Shaping a nanobody against a Leucobacter FHA domain

The starting design is a nanobody that sits against strands and neighbouring loops of an FHA domain-containing protein from Leucobacter. All poses and outcomes here come from structure prediction, and none has been tested in the lab.

Target: MVVPRRGTWGLELPDGEVLELLGDDVVLGRKPEPQEGATTLQIVDPTRTMSKTHARLRRRGEDWTIEDLRSTNGVALVDEGGETIPLEAGREYEAVEQLIIGTLPVRLRRIS

Starting nanobody: EVQLVESGGGLVQAGGSLRLSCVASGITVSKTVLAWYRQPPGNERDWVATIYRENTFYADSVKGRFTVSRDNAKNTLYLQMNSLEPEDTATYYCWDMFREIWGQGTLVTVSS

A model of the two together, with the target as the first chain:
Amino acid sequence: MVVPRRGTWGLELPDGEVLELLGDDVVLGRKPEPQEGATTLQIVDPTRTMSKTHARLRRRGEDWTIEDLRSTNGVALVDEGGETIPLEAGREYEAVEQLIIGTLPVRLRRIS
Amino acid sequence: EVQLVESGGGLVQAGGSLRLSCVASGITVSKTVLAWYRQPPGNERDWVATIYRENTFYADSVKGRFTVSRDNAKNTLYLQMNSLEPEDTATYYCWDMFREIWGQGTLVTVSS
Repeated sequence: MVVPRRGTWGLELPDGEVLELLGDDVVLGRKPEPQEGATTLQIVDPTRTMSKTHARLRRRGEDWTIEDLRSTNGVALVDEGGETIPLEAGREYEAVEQLIIGTLPVRLRRIS
Repeated sequence: EVQLVESGGGLVQAGGSLRLSCVASGITVSKTVLAWYRQPPGNERDWVATIYRENTFYADSVKGRFTVSRDNAKNTLYLQMNSLEPEDTATYYCWDMFREIWGQGTLVTVSS
């Protein structure tokens, strides 16, 4: 390729479905509200713990940040030891591969 | 080395029950997302159930009949299958979401 390609990323759900993250700024939830400059990602959450507008993923090169948009049930990171690290709402954190949105485990991964 | 080894499959009459086991090694079952999938003859793998910490998730086709659980002391995942139907005939696989590791499968045949 003559132009370097940025990787395509997605969120893998517990049933193995992978939802593509479109763009560099993505608001996710079970019925997310549009935000200026962001795409939306609607997630069908069988745990019923996801807020309509739950979290926001922002891309910084090949890394992502995540922000809890003051959701009812929160966001957590999962470290390599399996320990959950809950986020403060409204604060941007470096995202890791393993995330919990409400009580729904997801995997942030490159899909291309 | 990470391994998942399924057992407990067999031939059972419709209306009967079976309990499948998945013994894990190289991972701790309480610190990952584990699922059961099944592959009916001549078809693609279908998601059945997932467990993560205190949360369980089920496909609509098995809800109320199947129960996923784990025994942390034995590092083992279980699938209790009740009220079995011929449509439940499949090879059942254990799957680790975070490492993308599959077991070898165990065949369940439900006769009418």

Residues are numbered sequentially along each chain, not by an antibody scheme. In the nanobody's CDR1, Lys31 touches target Gly82 and Val33 meets target Pro105. Framework Trp47 rests against target Asp15. In CDR2, Thr50 and Asn55 hydrogen-bond to the target's backbone, while Tyr52 and Phe57 cover largely nonpolar surface. CDR3 contributes Met97, Phe98 and Glu100.

Each mutant is built from the best design so far, called the template, and compared with it. Replacements are always in the nanobody.

1. Q: What happens with Phe57 to Thr in CDR2 and Phe98 to Gln in CDR3?

A: The mutant comes out behind in the prediction, with no reliable placement on the target. Phe57 lies against target Pro46, Thr47 and Leu104, and Phe98 against target Gln98. Giving up both rings for smaller, polar side chains may cost too much contact, though their effects cannot be separated.

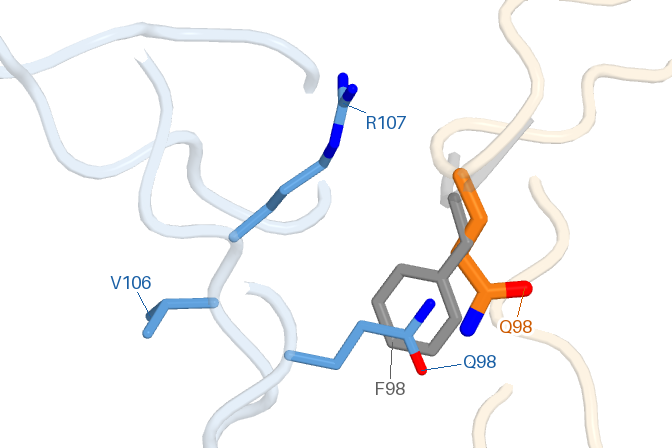
Phe98 to Gln, laid onto the template's pose near target Gln98, Val106 and Arg107, with the old side chain gray, the new one orange and target residues blue. The close-ups each come from a single predicted structure, whose polar contacts are dashed; only those that persist from model to model count as bonds in the text.

2. Q: How does Lys31 to Tyr, in CDR1, fare?

A: It is expected to be a weaker binder, and its pose is uncertain. Lys31 touches only target Gly82, but acidic Glu83 is next along that chain. A flexible, positive side chain may suit this neighbourhood better than a neutral ring.

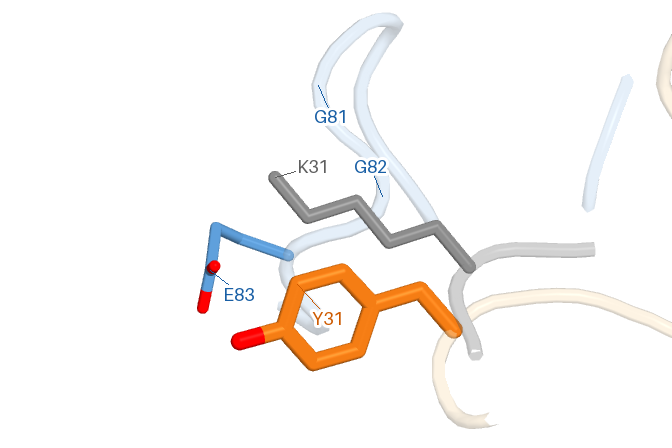
Lys31 to Tyr beside target Gly81, Gly82 and Glu83.

3. Q: And Glu100 to Trp, in CDR3?

A: This one falls behind in the prediction and finds no convincing pose. Glu100 sits near the like charge of target Glu12, but forms salt bridges with target Arg107 and Arg109. Tryptophan removes both repulsion and attraction, and the attraction probably matters more.

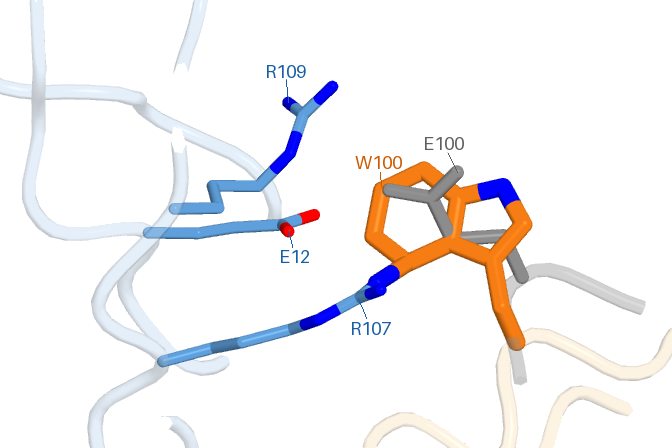
Glu100 to Trp with target Glu12, Arg107 and Arg109.

4. Q: What does Phe57 to Val do alone?

A: Weaker binding is predicted, with no dependable pose. Valine is nonpolar like phenylalanine but much shorter, so it may be unable to span target Pro46, Thr47 and Leu104. Hydrophobicity alone seems insufficient here.

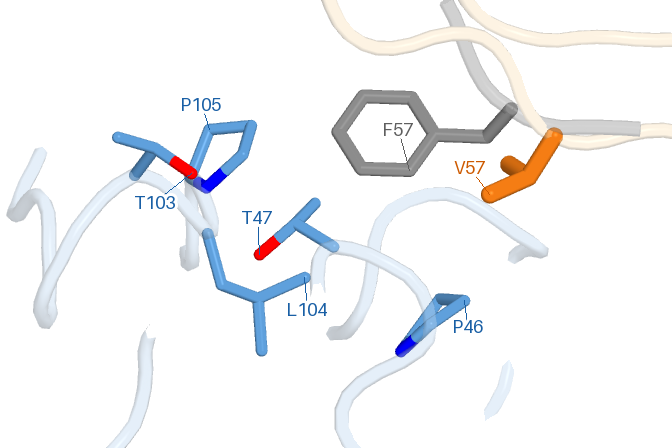
Phe57 to Val near target Pro46, Thr47 and Leu104.

5. Q: Where does Tyr52 to Ile, in CDR2, land?

A: It lands behind the template in the prediction, and its position on the target is unresolved. Tyr52 rests on target Ile100 and Pro105. Flat aromatic rings often sit well against proline, and branched isoleucine may be a poor substitute for that shape.

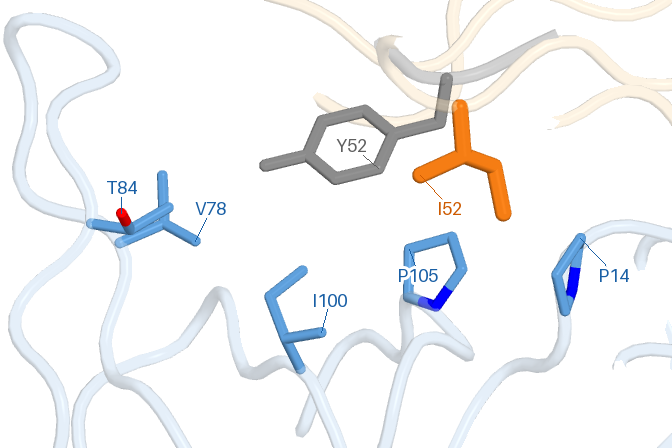
Tyr52 to Ile, laid onto the template's pose near target Ile100 and Pro105.

6. Q: What about Phe98 to His together with Glu100 to Asp?

A: The pair is expected to bind more weakly and yields no trustworthy pose. Histidine offers target Gln98 a smaller, more polar ring, while aspartate keeps the negative charge facing the target's arginines but shortens its reach. Either replacement, or both, could be responsible.

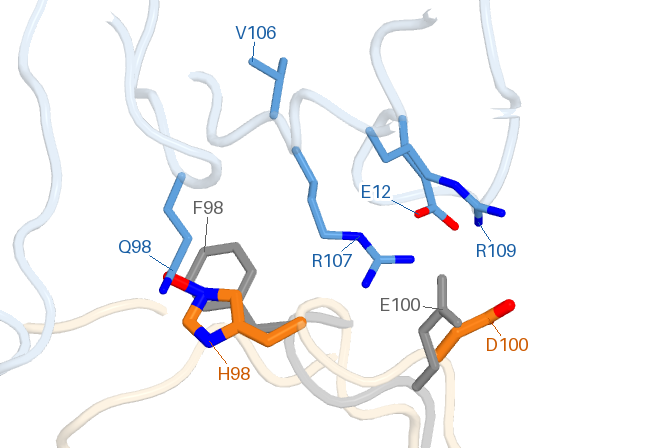
Phe98 to His and Glu100 to Asp with target Glu12, Gln98, Arg107 and Arg109.

7. Q: How does the design respond to Met97 to Ile, in CDR3?

A: It comes out behind in the prediction, without a clear docking position. Met97 lies along target Glu12, Leu13, Val106 and Arg107. Isoleucine is similarly greasy but branches near the backbone, and may not follow this surface as flexible methionine does.

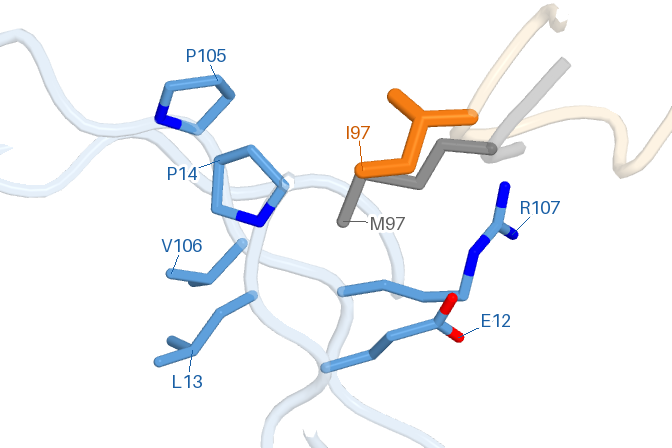
Met97 to Ile among target Glu12, Leu13, Val106 and Arg107.

8. Q: And Met97 to Ala?

A: This too is expected to be a weaker binder, with its pose in doubt. Alanine's lone methyl group probably leaves a gap where methionine reaches target Leu13 and Val106, suggesting that the position needs length.

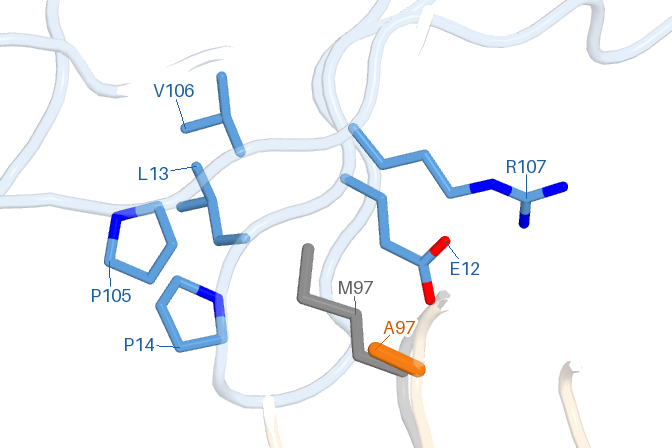
Met97 to Ala, laid onto the template's pose near target Leu13, Val106 and Arg107.

9. Q: What comes of combining Lys31 to Tyr with Glu100 to Tyr?

A: The prediction puts the mutant behind and cannot place it with confidence. Tyr31, where lysine meets target Gly82, has already lost on its own. Tyr100 cannot form salt bridges with target Arg107 and Arg109, but its separate effect is unknown.

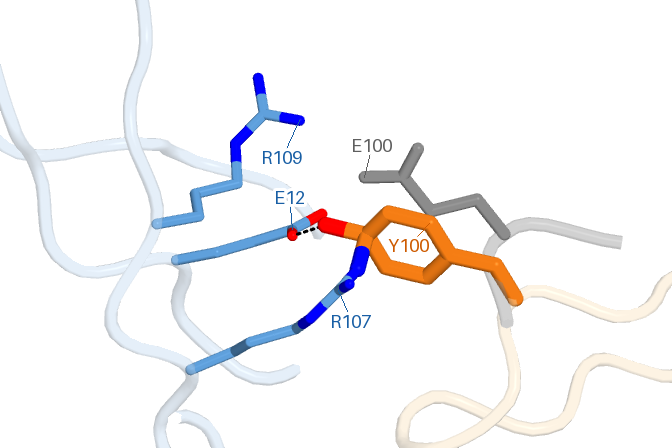
Glu100 to Tyr beside target Glu12, Arg107 and Arg109.

10. Q: What is the effect of Phe98 to Tyr?

A: Binding is expected to weaken, and no reliable pose emerges. Only a hydroxyl is added to the ring that touches target Gln98. It might lack a hydrogen-bond partner there, but the known contacts do not explain the loss.

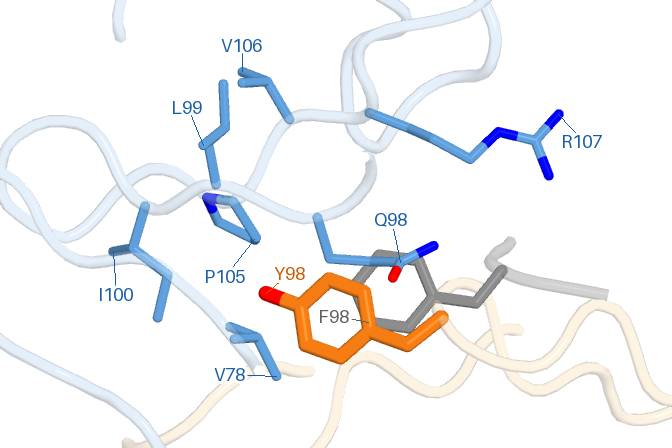
Phe98 to Tyr near target Val78, Gln98, Ile100 and Pro105.

11. Q: How does Met97 to His compare?

A: It trails the template in the prediction, again with an uncertain pose. A rigid, polar ring presumably fits less comfortably than methionine against target Leu13 and Val106.

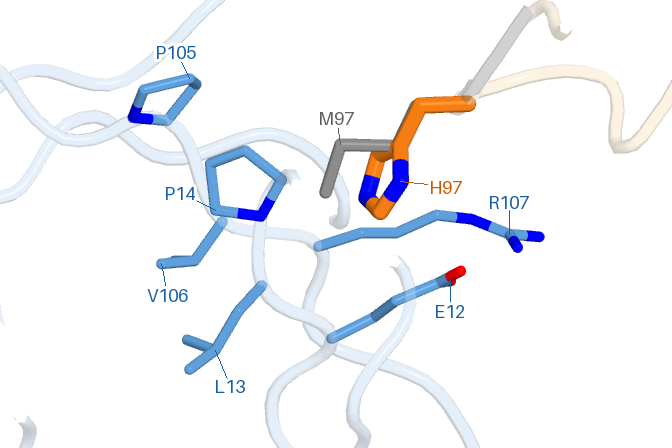
Met97 to His, laid onto the template's pose near target Glu12, Leu13 and Val106.

12. Q: What about Tyr52 to His with Met97 to Glu?

A: The mutant is expected to be a weaker binder and has no settled placement. His52 makes the ring facing target Ile100 and Pro105 smaller and more polar. Glu97 puts a negative charge where methionine touches target Glu12. Both are plausible costs, and neither is isolated.

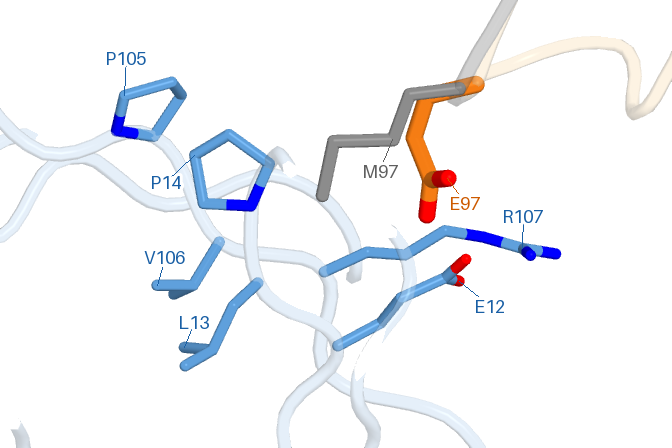
Met97 to Glu, laid onto the template's pose near target Glu12, Leu13 and Arg107.

13. Q: What does Tyr52 to Phe do?

A: It comes out ahead in the prediction and becomes the template. Phe52 keeps tyrosine's contacts with target Ile100 and Pro105, so no new partner explains the gain. The likely reading is that this nonpolar patch suits the six-membered ring and has little use for the hydroxyl.

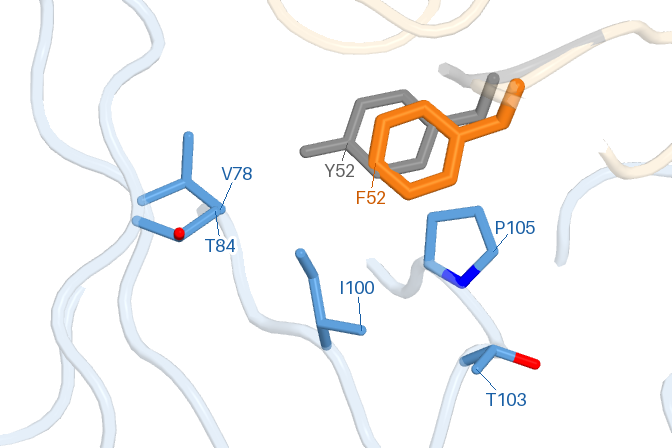
Tyr52 to Phe with target Ile100, Thr103 and Pro105.

14. Q: How do Phe57 to Trp and Glu100 to Asp fare together?

A: The mutant is expected to be a much stronger binder, and both replacements join Phe52 in the template. Trp57 keeps phenylalanine's contacts with target Pro14, Pro46, Thr47 and Leu104 and extends to Pro105. Asp100 retains the salt bridge to target Arg107, gives up the one to Arg109, and is no longer close to Glu12. Elsewhere, the nanobody's Phe98 gains target Pro105 and its Met97 leaves target Glu12.

Broader aromatic cover and less repulsion could both help, but neither replacement can take the credit alone. Asp100 also appeared in a losing mutant with His98, so it does not guarantee a gain.

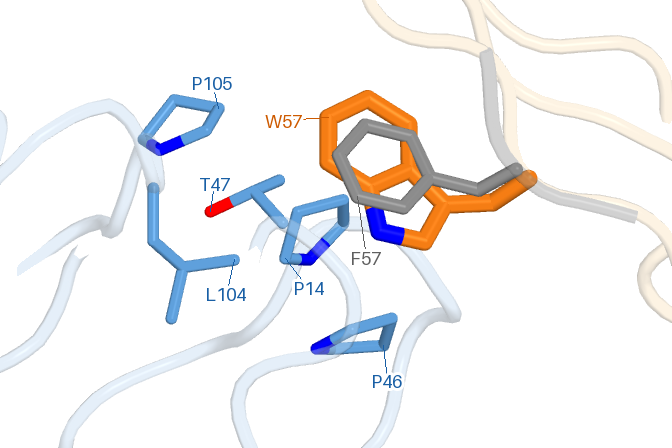
Phe57 to Trp among target Pro14, Pro46, Thr47, Leu104 and Pro105.

15. Q: What happens with Phe98 to Trp?

A: The prediction places it ahead, and Trp98 is carried forward. In the template, Phe98 touches target Val78, Gln98 and Pro105. Tryptophan keeps these, adds target Ile100 and Arg107, and hydrogen-bonds to the backbone of target Val106. Its wider ring system and NH donor probably account for the gain, even though the nanobody's Met97 loses touch with target Leu13.

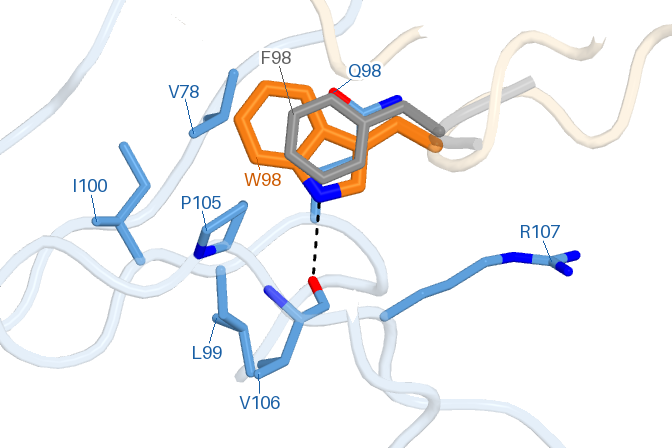
Phe98 to Trp with target Val78, Gln98, Ile100, Pro105, Val106 and Arg107.

16. Q: What about Val33 to Leu, in CDR1, together with Phe52 to Trp?

A: This mutant comes out far behind in the prediction. Leu33 still meets target Pro105, and Trp52 still meets target Ile100 and Pro105, so the extra bulk finds no new partners. Meanwhile the nanobody's Met97 shifts from target Pro105 and Val106 to Glu12, Leu13 and Pro14, and its Trp95 loses target Glu12. Crowding around Pro105 may be displacing CDR3, though either replacement could be the cause.

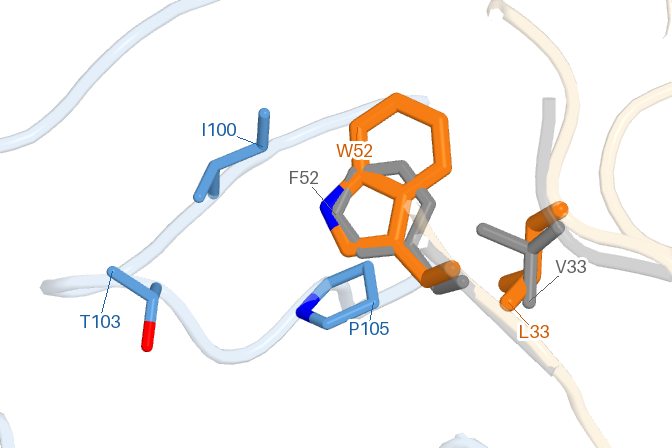
Phe52 to Trp and Val33 to Leu near target Ile100, Thr103 and Pro105.

17. Q: How does Trp98 to Met turn out?

A: It is expected to be a much weaker binder, with no credible pose. Methionine lacks both the broad face that tryptophan spreads across target Val78, Ile100 and Pro105 and a side-chain donor for the Val106 backbone. Those losses probably explain the drop.

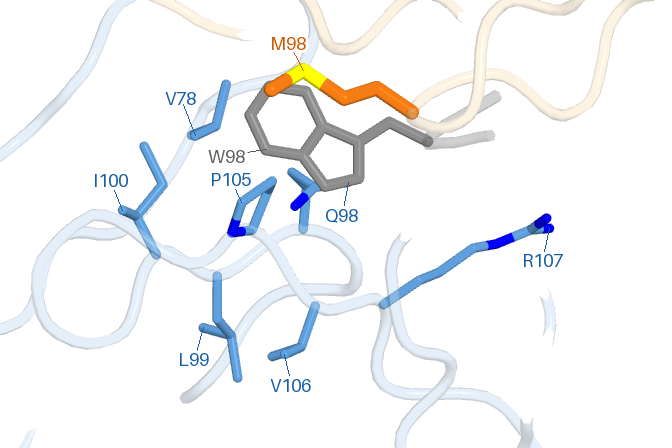
Trp98 to Met near target Val78, Ile100, Pro105 and Val106.

The best design overall is mutant 15, which carries Tyr52 to Phe, Phe57 to Trp, Phe98 to Trp and Glu100 to Asp. It comes out far ahead of the starting design in the prediction, and its interface is modelled with confidence.

Final nanobody: EVQLVESGGGLVQAGGSLRLSCVASGITVSKTVLAWYRQPPGNERDWVATIFRENTWYADSVKGRFTVSRDNAKNTLYLQMNSLEPEDTATYYCWDMWRDIWGQGTLVTVSS

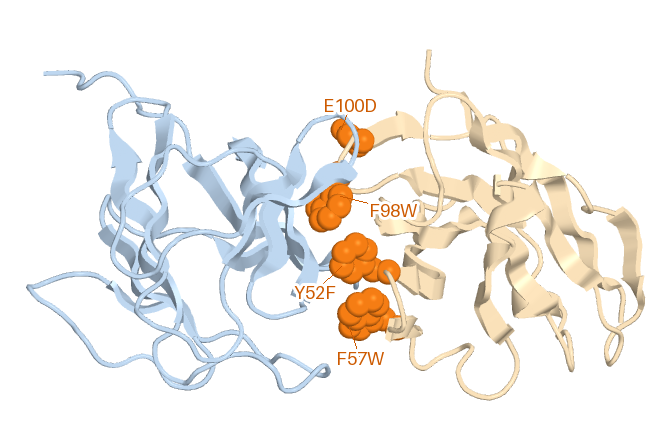
The whole final complex, with the target pale blue, the nanobody pale orange and the side chains that differ from the start as orange spheres.

So what does this target want from a binder? The predictions favor nonpolar side chains fitted around target Pro105, which the nanobody's Val33, Phe52, Trp57, Met97 and Trp98 all touch. Position 52 does best with phenylalanine against target Ile100. Position 57 appears to need a broad aromatic, with tryptophan covering target Pro14. Position 97 prefers flexible methionine beside target Val106, and position 98 prefers tryptophan, which adds a backbone hydrogen bond.

Around that core, the predictions favor an acid at position 100 to pair with target Arg107, and lysine at position 31, which ends up in a salt bridge with target Glu83. The nanobody's Trp47 and Thr50 hydrogen-bond to the backbone of target Pro14, and its Arg99 to that of target Glu80, though these positions are never varied.

The predictions argue against small side chains at 57, branched, tiny or polar ones at 97, glutamine, tyrosine or methionine at 98, and aromatics in place of the charges at 31 and 100. They also disfavor isoleucine at 52 and enlarging 33 and 52 together. Extra bulk appears to pay only where it reaches more of the target.